# Side-chain choices in a minibinder against a DUF2087 protein

The target, a DUF2087 domain-containing protein from Nocardioidaceae: MEDREMLKRFFSPEGRLLQMPTRHLKRRAVLDHVAQRFEPGLTYAESEVDAVLKGIHDDHAALRRYLVDEGFLTREDNVYWRSGGTVEV

The starting minibinder, 64 residues long: MRRSLSRRVRRQLRRMLESPPGTEANRAFYKQVLRKLRKAKREGKLQDPEDLEILDRFKEVVSQ

Co-folded model of the target and the binder:
Amino acid sequence: MEDREMLKRFFSPEGRLLQMPTRHLKRRAVLDHVAQRFEPGLTYAESEVDAVLKGIHDDHAALRRYLVDEGFLTREDNVYWRSGGTVEV
Amino acid sequence: MRRSLSRRVRRQLRRMLESPPGTEANRAFYKQVLRKLRKAKREGKLQDPEDLEILDRFKEVVSQ
């Protein structure tokens, strides 16, 4: 299944996450899509990350934790940056 | 057919190179970019000298 077709099942037209996939590969695809909101090479305060994620999911802290745990964002001293996910070249 | 990186992508990749690449997570991320830049070069989509310089910088960072 193409990632774009699969992602339509998990996101509303407005871009809110409707449900987190239970299967790891699908979950990583969802997280990769969310990670695209963060630009490689920039750093973000935790409040800036949370502001983005609040627009995507009610439990933004859980979503942030997933992004860090799965390697899409890296955190050091409450500073975050993109360290994974698809980069288009 | 595009033969160079877009202005946005070029800026993004330069920002990545200026970030400290000291963690293991960053290394894997840079390897993804290097792989894609090499592919673009093989396909004739990376001919601008400025973009070839960016490719070389990613090679250096990954080899550290």
């Amino acid at each position: 299944m193409e990632d774009r077709e699969m992602l339509k099942r998990f996101f509303s037209p407005e871009g809110r996450l409707l449900q987190m996939p239970t299967r790891h590969l699908k979950r990583r695809a969802v997280l990769d899509h969310v990670a695209q909101r963060f630009e490689p090479g920039l750093t973000y305060a935790e409040s800036e990350v949370d502001a983005v994620l609040k627009g995507i999911h009610d439990d933004h802290a859980a979503l942030r934790r997933y992004l860090v745990d799965e390697g899409f964002l890296t955190r050091e001293d409450n500073v975050y940056w993109r360290s994974g996910g698809t980069v288009e070249v | 057919m595009r033969r160079s990186l877009s202005r946005r992508v070029r800026r993004q990749l330069r920002r990545m190179l200026e970030s400290p690449p000291g963690t293991e997570a960053n290394r894997a991320f840079y390897k993804q970019v290097l792989r894609k830049l090499r592919k673009a070069k093989r396909e004739g989509k990376l001919q601008d000298p400025e973009d070839l310089e960016i490719l070389d910088r990613f090679k250096e960072v990954v080899s550290q």

The target's site consists of a loop from E39 to L42, a patch of loop and strand around G71, T74 and W81, and a tail from S83 to V89. The binder's first helix lies against the loop, while its second follows W81 and the tail.

All structures and binding effects here come from computation, not measurement. Each variant is compared with the parent sequence, meaning the best design up to that point.

## 1. S19->N/N26->D

Problem: Is S19->N/N26->D tolerated without loss of affinity?

Solution: Yes, and predicted affinity even improves. In a binder loop, S19 only grazes target G41, whereas the longer N19 hydrogen-bonds to its backbone. On helix 2, D26 keeps asparagine's hydrogen bond to target W81, and its carboxylate may be a better acceptor for the indole NH. Either replacement could be responsible, and both enter the parent sequence.

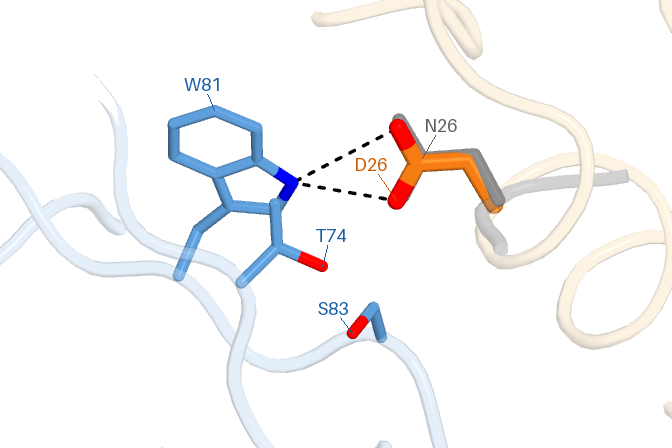
Binder N26->D, with the old side chain gray, the new one orange, and target T74, W81 and S83 blue. These views use one predicted model apiece and draw its polar contacts as dashes; the description keeps to bonds found in a majority of the models.

## 2. L5->I/R15->H

Problem: Can L5->I/R15->H be regarded as beneficial for engaging the target?

Solution: No, it is predicted to be highly detrimental. Loop residue I5 gains contact with target V89, but on helix 1, arginine's salt bridge to target E39 becomes a histidine hydrogen bond. Histidine is shorter and mostly neutral, so lost charge pairing is a plausible cause. The parent sequence stays.

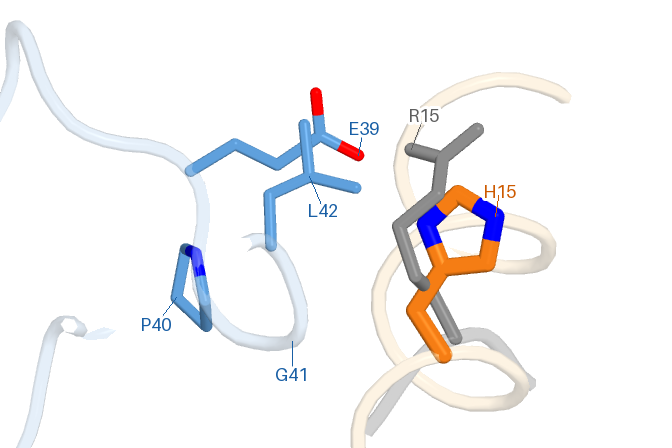
Binder R15->H beside target E39, P40, G41 and L42.

## 3. D26->L/Q32->M

Problem: Is the effect of D26->L/Q32->M on affinity positive, negative, or null?

Solution: Negative, by prediction. L26 rests against target W81 and S83, and M32, further along helix 2, against target V87. Gone are the hydrogen bonds these positions made to W81 and the G85 and V87 backbone, along with binder K36's bond to V87. Nonpolar contact seems a poor substitute, and neither replacement is kept.

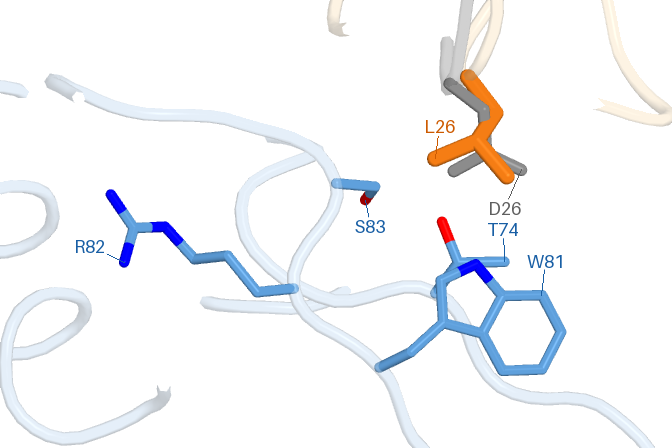
Binder D26->L near target T74, W81, R82 and S83.

## 4. A25->H/Q32->I

Problem: Does the binder tolerate A25->H/Q32->I without losing affinity?

Solution: No, computed affinity drops. On helix 2, H25 hydrogen-bonds to target S83 and the G71 backbone, where alanine only brushed S83. However, I32 has no stable contact in place of glutamine's bonds to the target's tail. That loss probably outweighs any gain, and the variant is set aside.

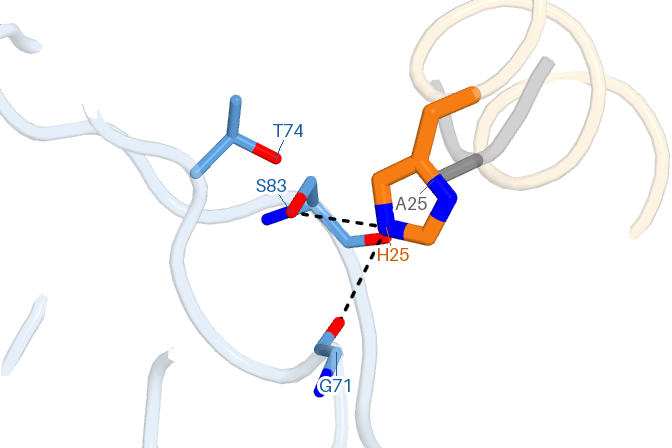
Binder A25->H with target G71, T74 and S83.

## 5. D26->I/F29->H

Problem: Does D26->I/F29->H benefit engagement of the target?

Solution: No, the modelled effect is detrimental. I26 touches target W81 but cannot hydrogen-bond to it. On helix 2, H29 gains a bond to the target's G85 backbone but loses phenylalanine's contacts with R82 and V87. Binder Q32 also loses its backbone bonds, so the cost may be spread over several positions. The parent sequence stands.

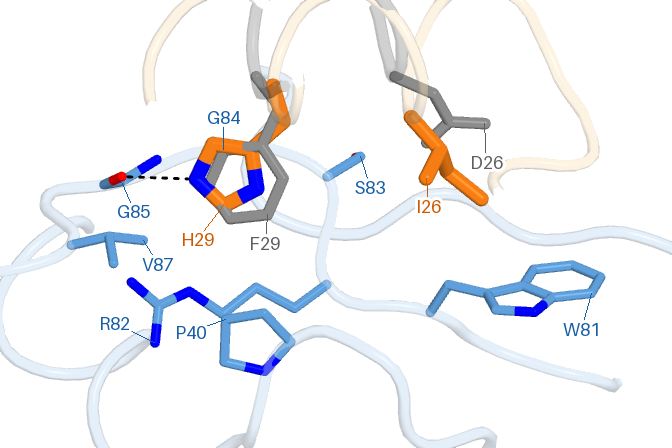
Binder D26->I/F29->H among target P40, W81, R82, G85 and V87.

## 6. L5->V/L37->D

Problem: Does L5->V/L37->D have a positive, negative, or null effect on affinity?

Solution: Strongly negative in the prediction, so the pair is dropped. No reliable bound arrangement emerges, leaving no new contacts to interpret. In the parent sequence, L37 on helix 2 lies against target V89, and a charged aspartate would probably suit that nonpolar neighbor badly, though V5 may contribute too.

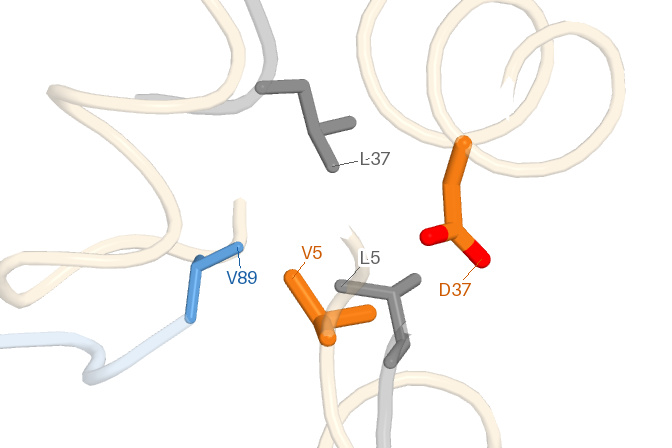
Binder L5->V/L37->D near target V89, with the variant overlaid on the parent sequence's pose.

## 7. V9->A/F29->H

Problem: Can V9->A/F29->H be made without loss of affinity?

Solution: No, affinity is predicted to fall. Shrinking V9 on helix 1 nearly removes its contact with target V89. H29 again bonds to the target's G85 backbone, this time losing P40 and R82. New contacts from binder R2, L5 and Q12 apparently cannot offset the reduced nonpolar packing, and the parent sequence remains.

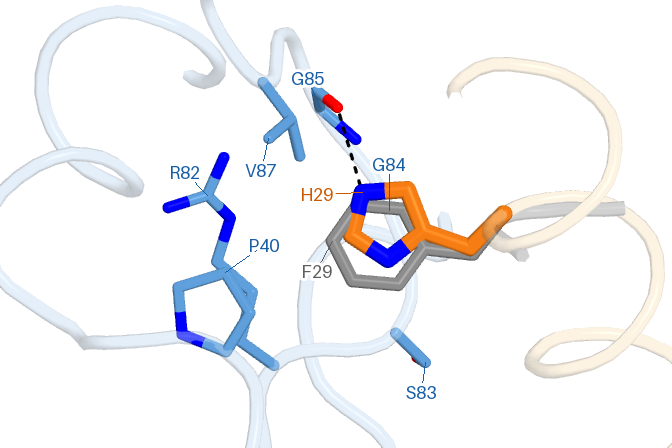
Binder F29->H with target P40, R82 to G85, and V87.

## 8. M1->Q/A25->Q

Problem: Can M1->Q/A25->Q be considered beneficial for binding?

Solution: Yes, it is predicted to be beneficial. Unlike the small alanine, Q25 fits against target G71 and S83 and hydrogen-bonds to T74, S83 and the G71 backbone. An amide both donates and accepts hydrogen bonds, which suits this polar patch. Binder position 1 makes no lasting contact either way, so Q25 is the likelier cause. Both replacements are carried forward.

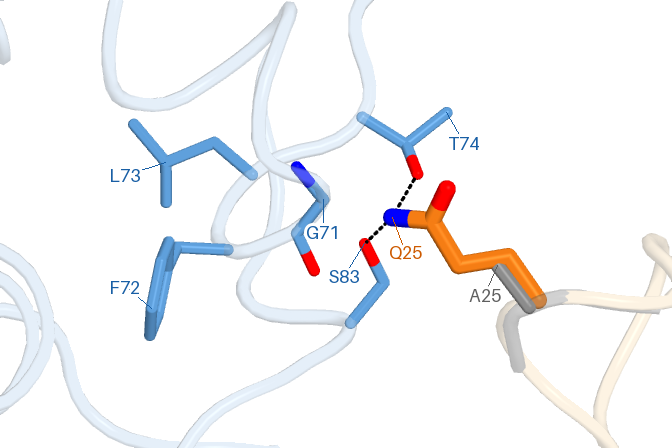
Binder A25->Q beside target G71 to T74 and S83.

## 9. F29->Y/Q32->I

Problem: Is the effect of F29->Y/Q32->I positive, negative, or null?

Solution: Negative, with a large predicted loss. Y29 hydrogen-bonds to target R82 and the G84 and G85 backbone but leaves P40. I32 forfeits glutamine's backbone bonds, and binder V33 loses touch with target V87. The extra hydroxyl may shift how helix 2 meets the tail. Neither replacement is adopted.

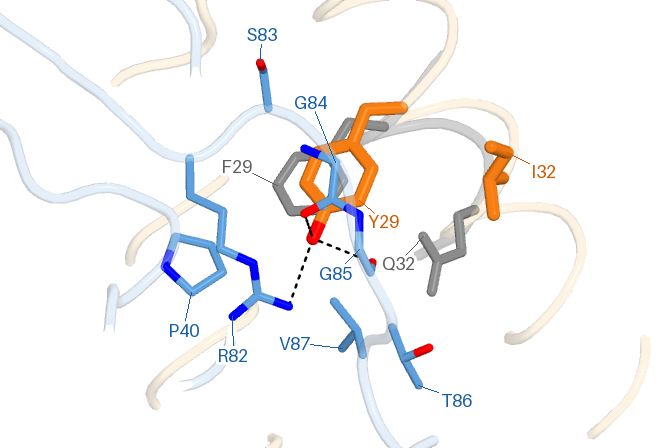
Binder F29->Y/Q32->I with target P40 and R82 to V87.

## 10. Q12->V/Q25->R

Problem: Is Q12->V/Q25->R tolerated without loss of affinity?

Solution: Yes, with predicted affinity about unchanged. On helix 1, V12 touches target E39 as well as P40. R25 stays against target G71 and S83 but lacks glutamine's hydrogen bonds. A gain and a loss may cancel, or both may be small. The parent sequence is retained.

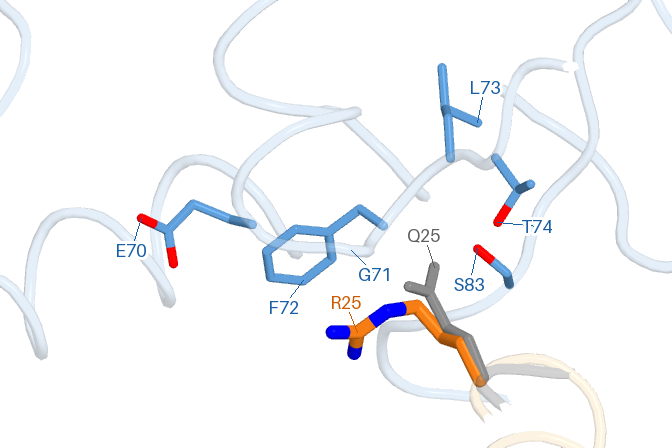
Binder Q25->R near target E70 to T74 and S83.

## 11. R15->F/N19->S

Problem: Is R15->F/N19->S beneficial for engagement of the target?

Solution: No, it is computed to be detrimental. S19 now keeps the bond to the target's G41 backbone, which points suspicion at F15. Its ring touches target E39 and L42 but offers no charge. Binder R11 takes over the salt bridge to E39, apparently without fully compensating, and the variant is discarded.

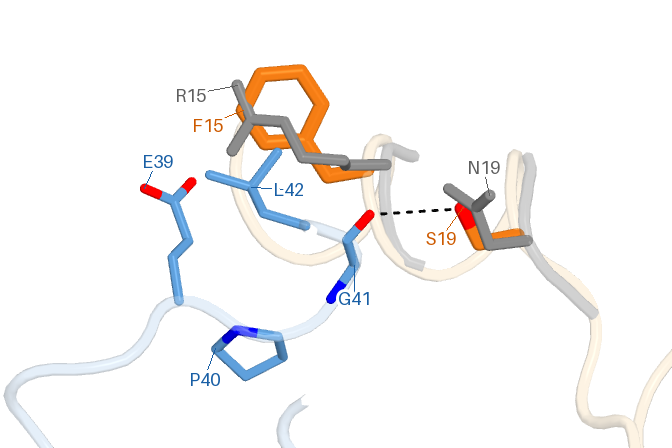
Binder R15->F/N19->S along target E39 to L42.

## 12. M16->T/K36->I

Problem: Is the influence of M16->T/K36->I on affinity positive, negative, or null?

Solution: Sharply negative, as modelled. On helix 1, the short T16 hardly reaches target P40, which methionine covered. On helix 2, I36 touches target V87 and V89 but cannot make lysine's bond to the V87 backbone. Binder Q32 also loses its V87 bond, and binder L37 its V89 contact. Both helices seem to loosen, so the parent sequence stays.

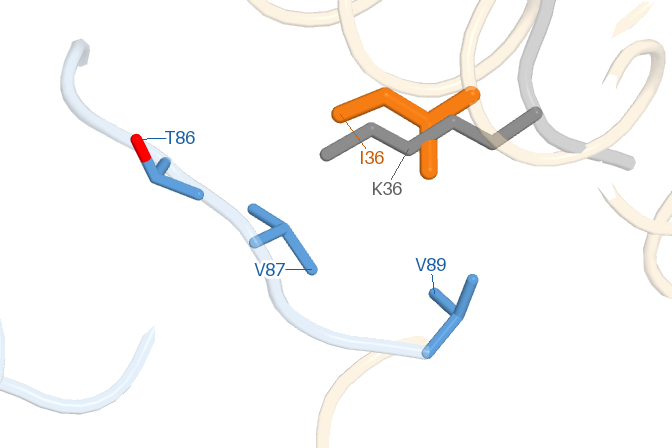
Binder K36->I beside target T86, V87 and V89.

## 13. F29->Y/K36->A

Problem: Does affinity hold up under F29->Y/K36->A?

Solution: No, a loss is predicted. Y29 again trades contact with target P40 for hydrogen bonds to R82, G84 and G85. A36 cannot bond to the target's V87 backbone and scarcely reaches V89, while binder Q32 loses its own V87 bond. Either replacement could be costly, and neither is kept.

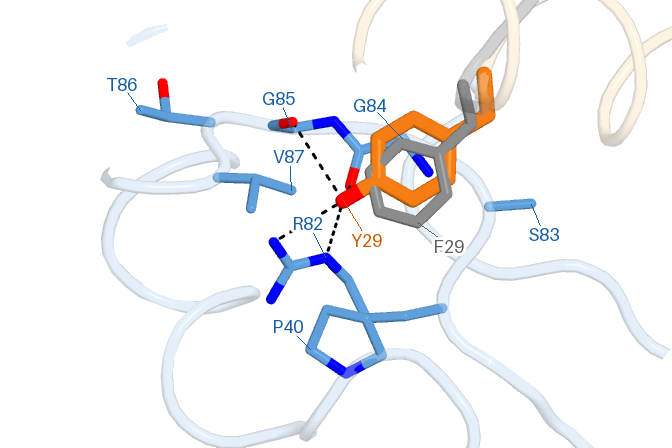
Binder F29->Y among target P40 and R82 to V87.

## 14. L5->V/F29->Y

Problem: Can L5->V/F29->Y be regarded as beneficial?

Solution: No, it is expected to weaken binding. V5 gains contact with target V89, but Y29 makes the same trade as before, and binder Q32 and K36 lose their bonds to the tail's backbone. Tyrosine's new bonds seem to come at its neighbors' expense. The parent sequence is unchanged.

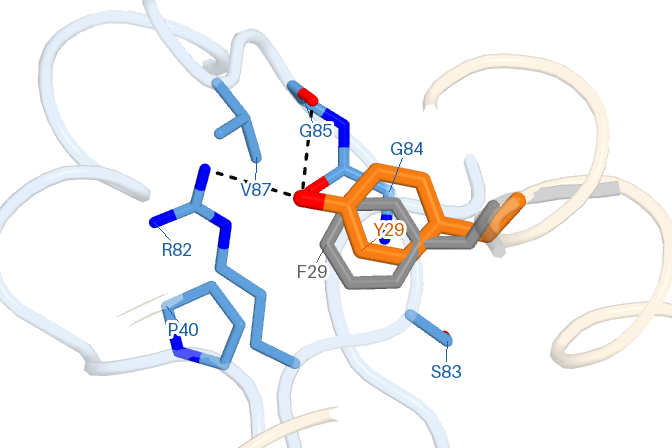
Binder F29->Y near target P40, R82 to G85, and V87.

## 15. G22->M/D26->H

Problem: Is the effect of G22->M/D26->H on affinity positive, negative, or null?

Solution: Negative, by a wide predicted margin. The contacts do not explain it: H26 still hydrogen-bonds to target W81, and M22 merely skims target E76 and W81. The binder's loop may need glycine's flexibility, or position 26 may prefer a small acceptor. The pair is dropped.

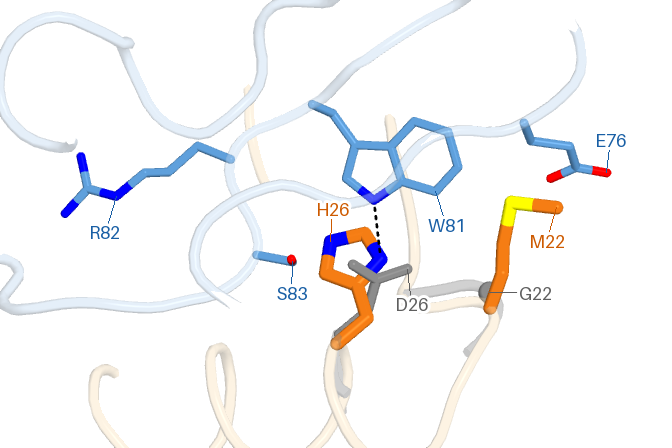
Binder G22->M/D26->H with target E76, W81, R82 and S83.

## 16. Q12->M/K45->R

Problem: Is Q12->M/K45->R tolerated without a cost in affinity?

Solution: Yes, and computed affinity rises. Where Q12 touched target P40, the flexible, nonpolar M12 spans E39, P40 and V87, linking the loop to the tail. In a binder loop, R45 hydrogen-bonds to the backbone of target V89, whereas lysine had no settled contact. Both may help, and both join the parent sequence.

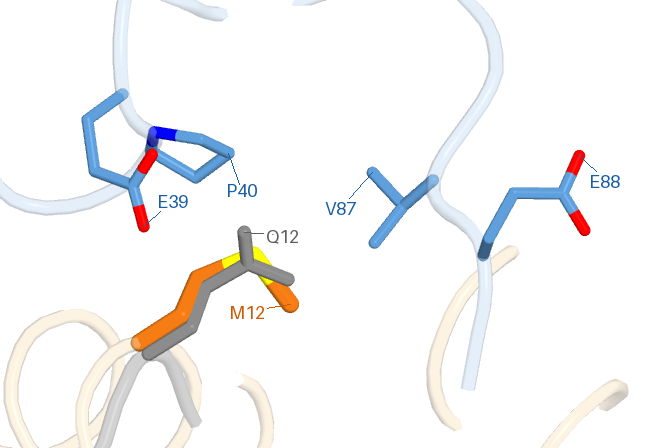
Binder Q12->M beside target E39, P40, V87 and E88.

## 17. M16->R/K36->M

Problem: Does M16->R/K36->M benefit engagement of the target?

Solution: No, it is predicted to be severely detrimental. The charged R16 gives up methionine's contact with target P40. M36 lacks the amino group that bonded to the backbone of target V87, and binder M12 and Q32 lose their hold on that valine too. Both replacements appear mismatched to their partners, and neither is kept.

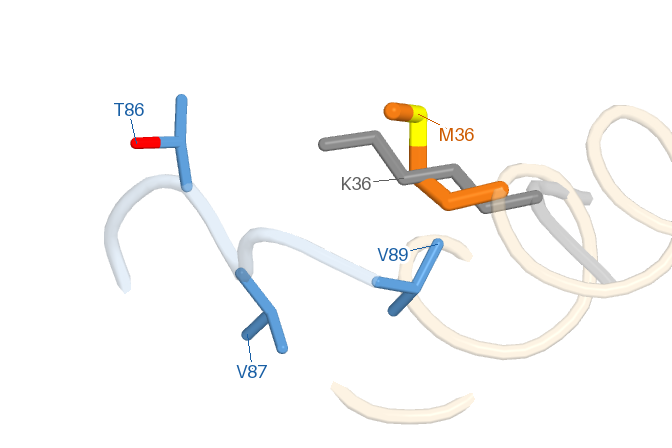
Binder K36->M near target T86, V87 and V89.

## What this target wants

The best design is variant 16, carrying M1->Q/Q12->M/S19->N/A25->Q/N26->D/K45->R, and it is predicted to bind far better than the start.

Its sequence: QRRSLSRRVRRMLRRMLENPPGTEQDRAFYKQVLRKLRKAKREGRLQDPEDLEILDRFKEVVSQ

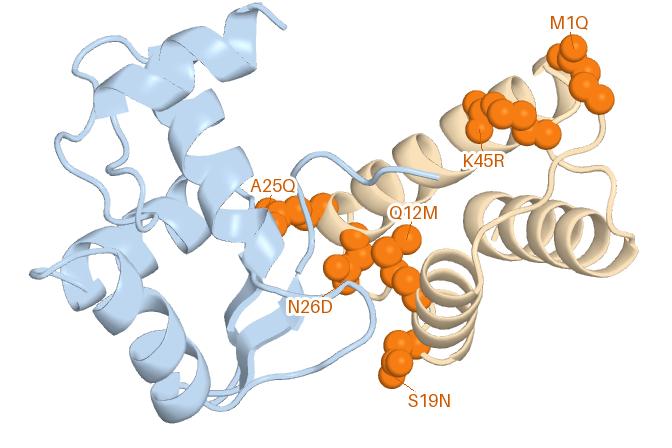
The final complex, with the target pale blue, the binder pale orange, and side chains that differ from the start as orange spheres.

Because replacements came in pairs, preferences at single positions are inferences. Against the target's E39 to L42 loop, the predictions favor a binder with positively charged R15, long nonpolar M12 and M16, and N19 as a backbone partner. At the target's G71, T74 and W81 patch, they favor an amide at binder position 25 and a small acceptor at 26.

Along the target's tail, they favor binder Q32, K36 and R45 bonding to the backbone, with nonpolar V9, V33 and L37 covering the valines. Binder F29 bridges the tail and target P40.

The predictions argue against removing the charge at binder position 15, putting short or charged residues at 16, making 26, 32 or 36 nonpolar, or placing an acid at 37. They also favor plain phenylalanine at 29: every variant with histidine or tyrosine there gains hydrogen bonding at that position, yet is predicted to bind less well.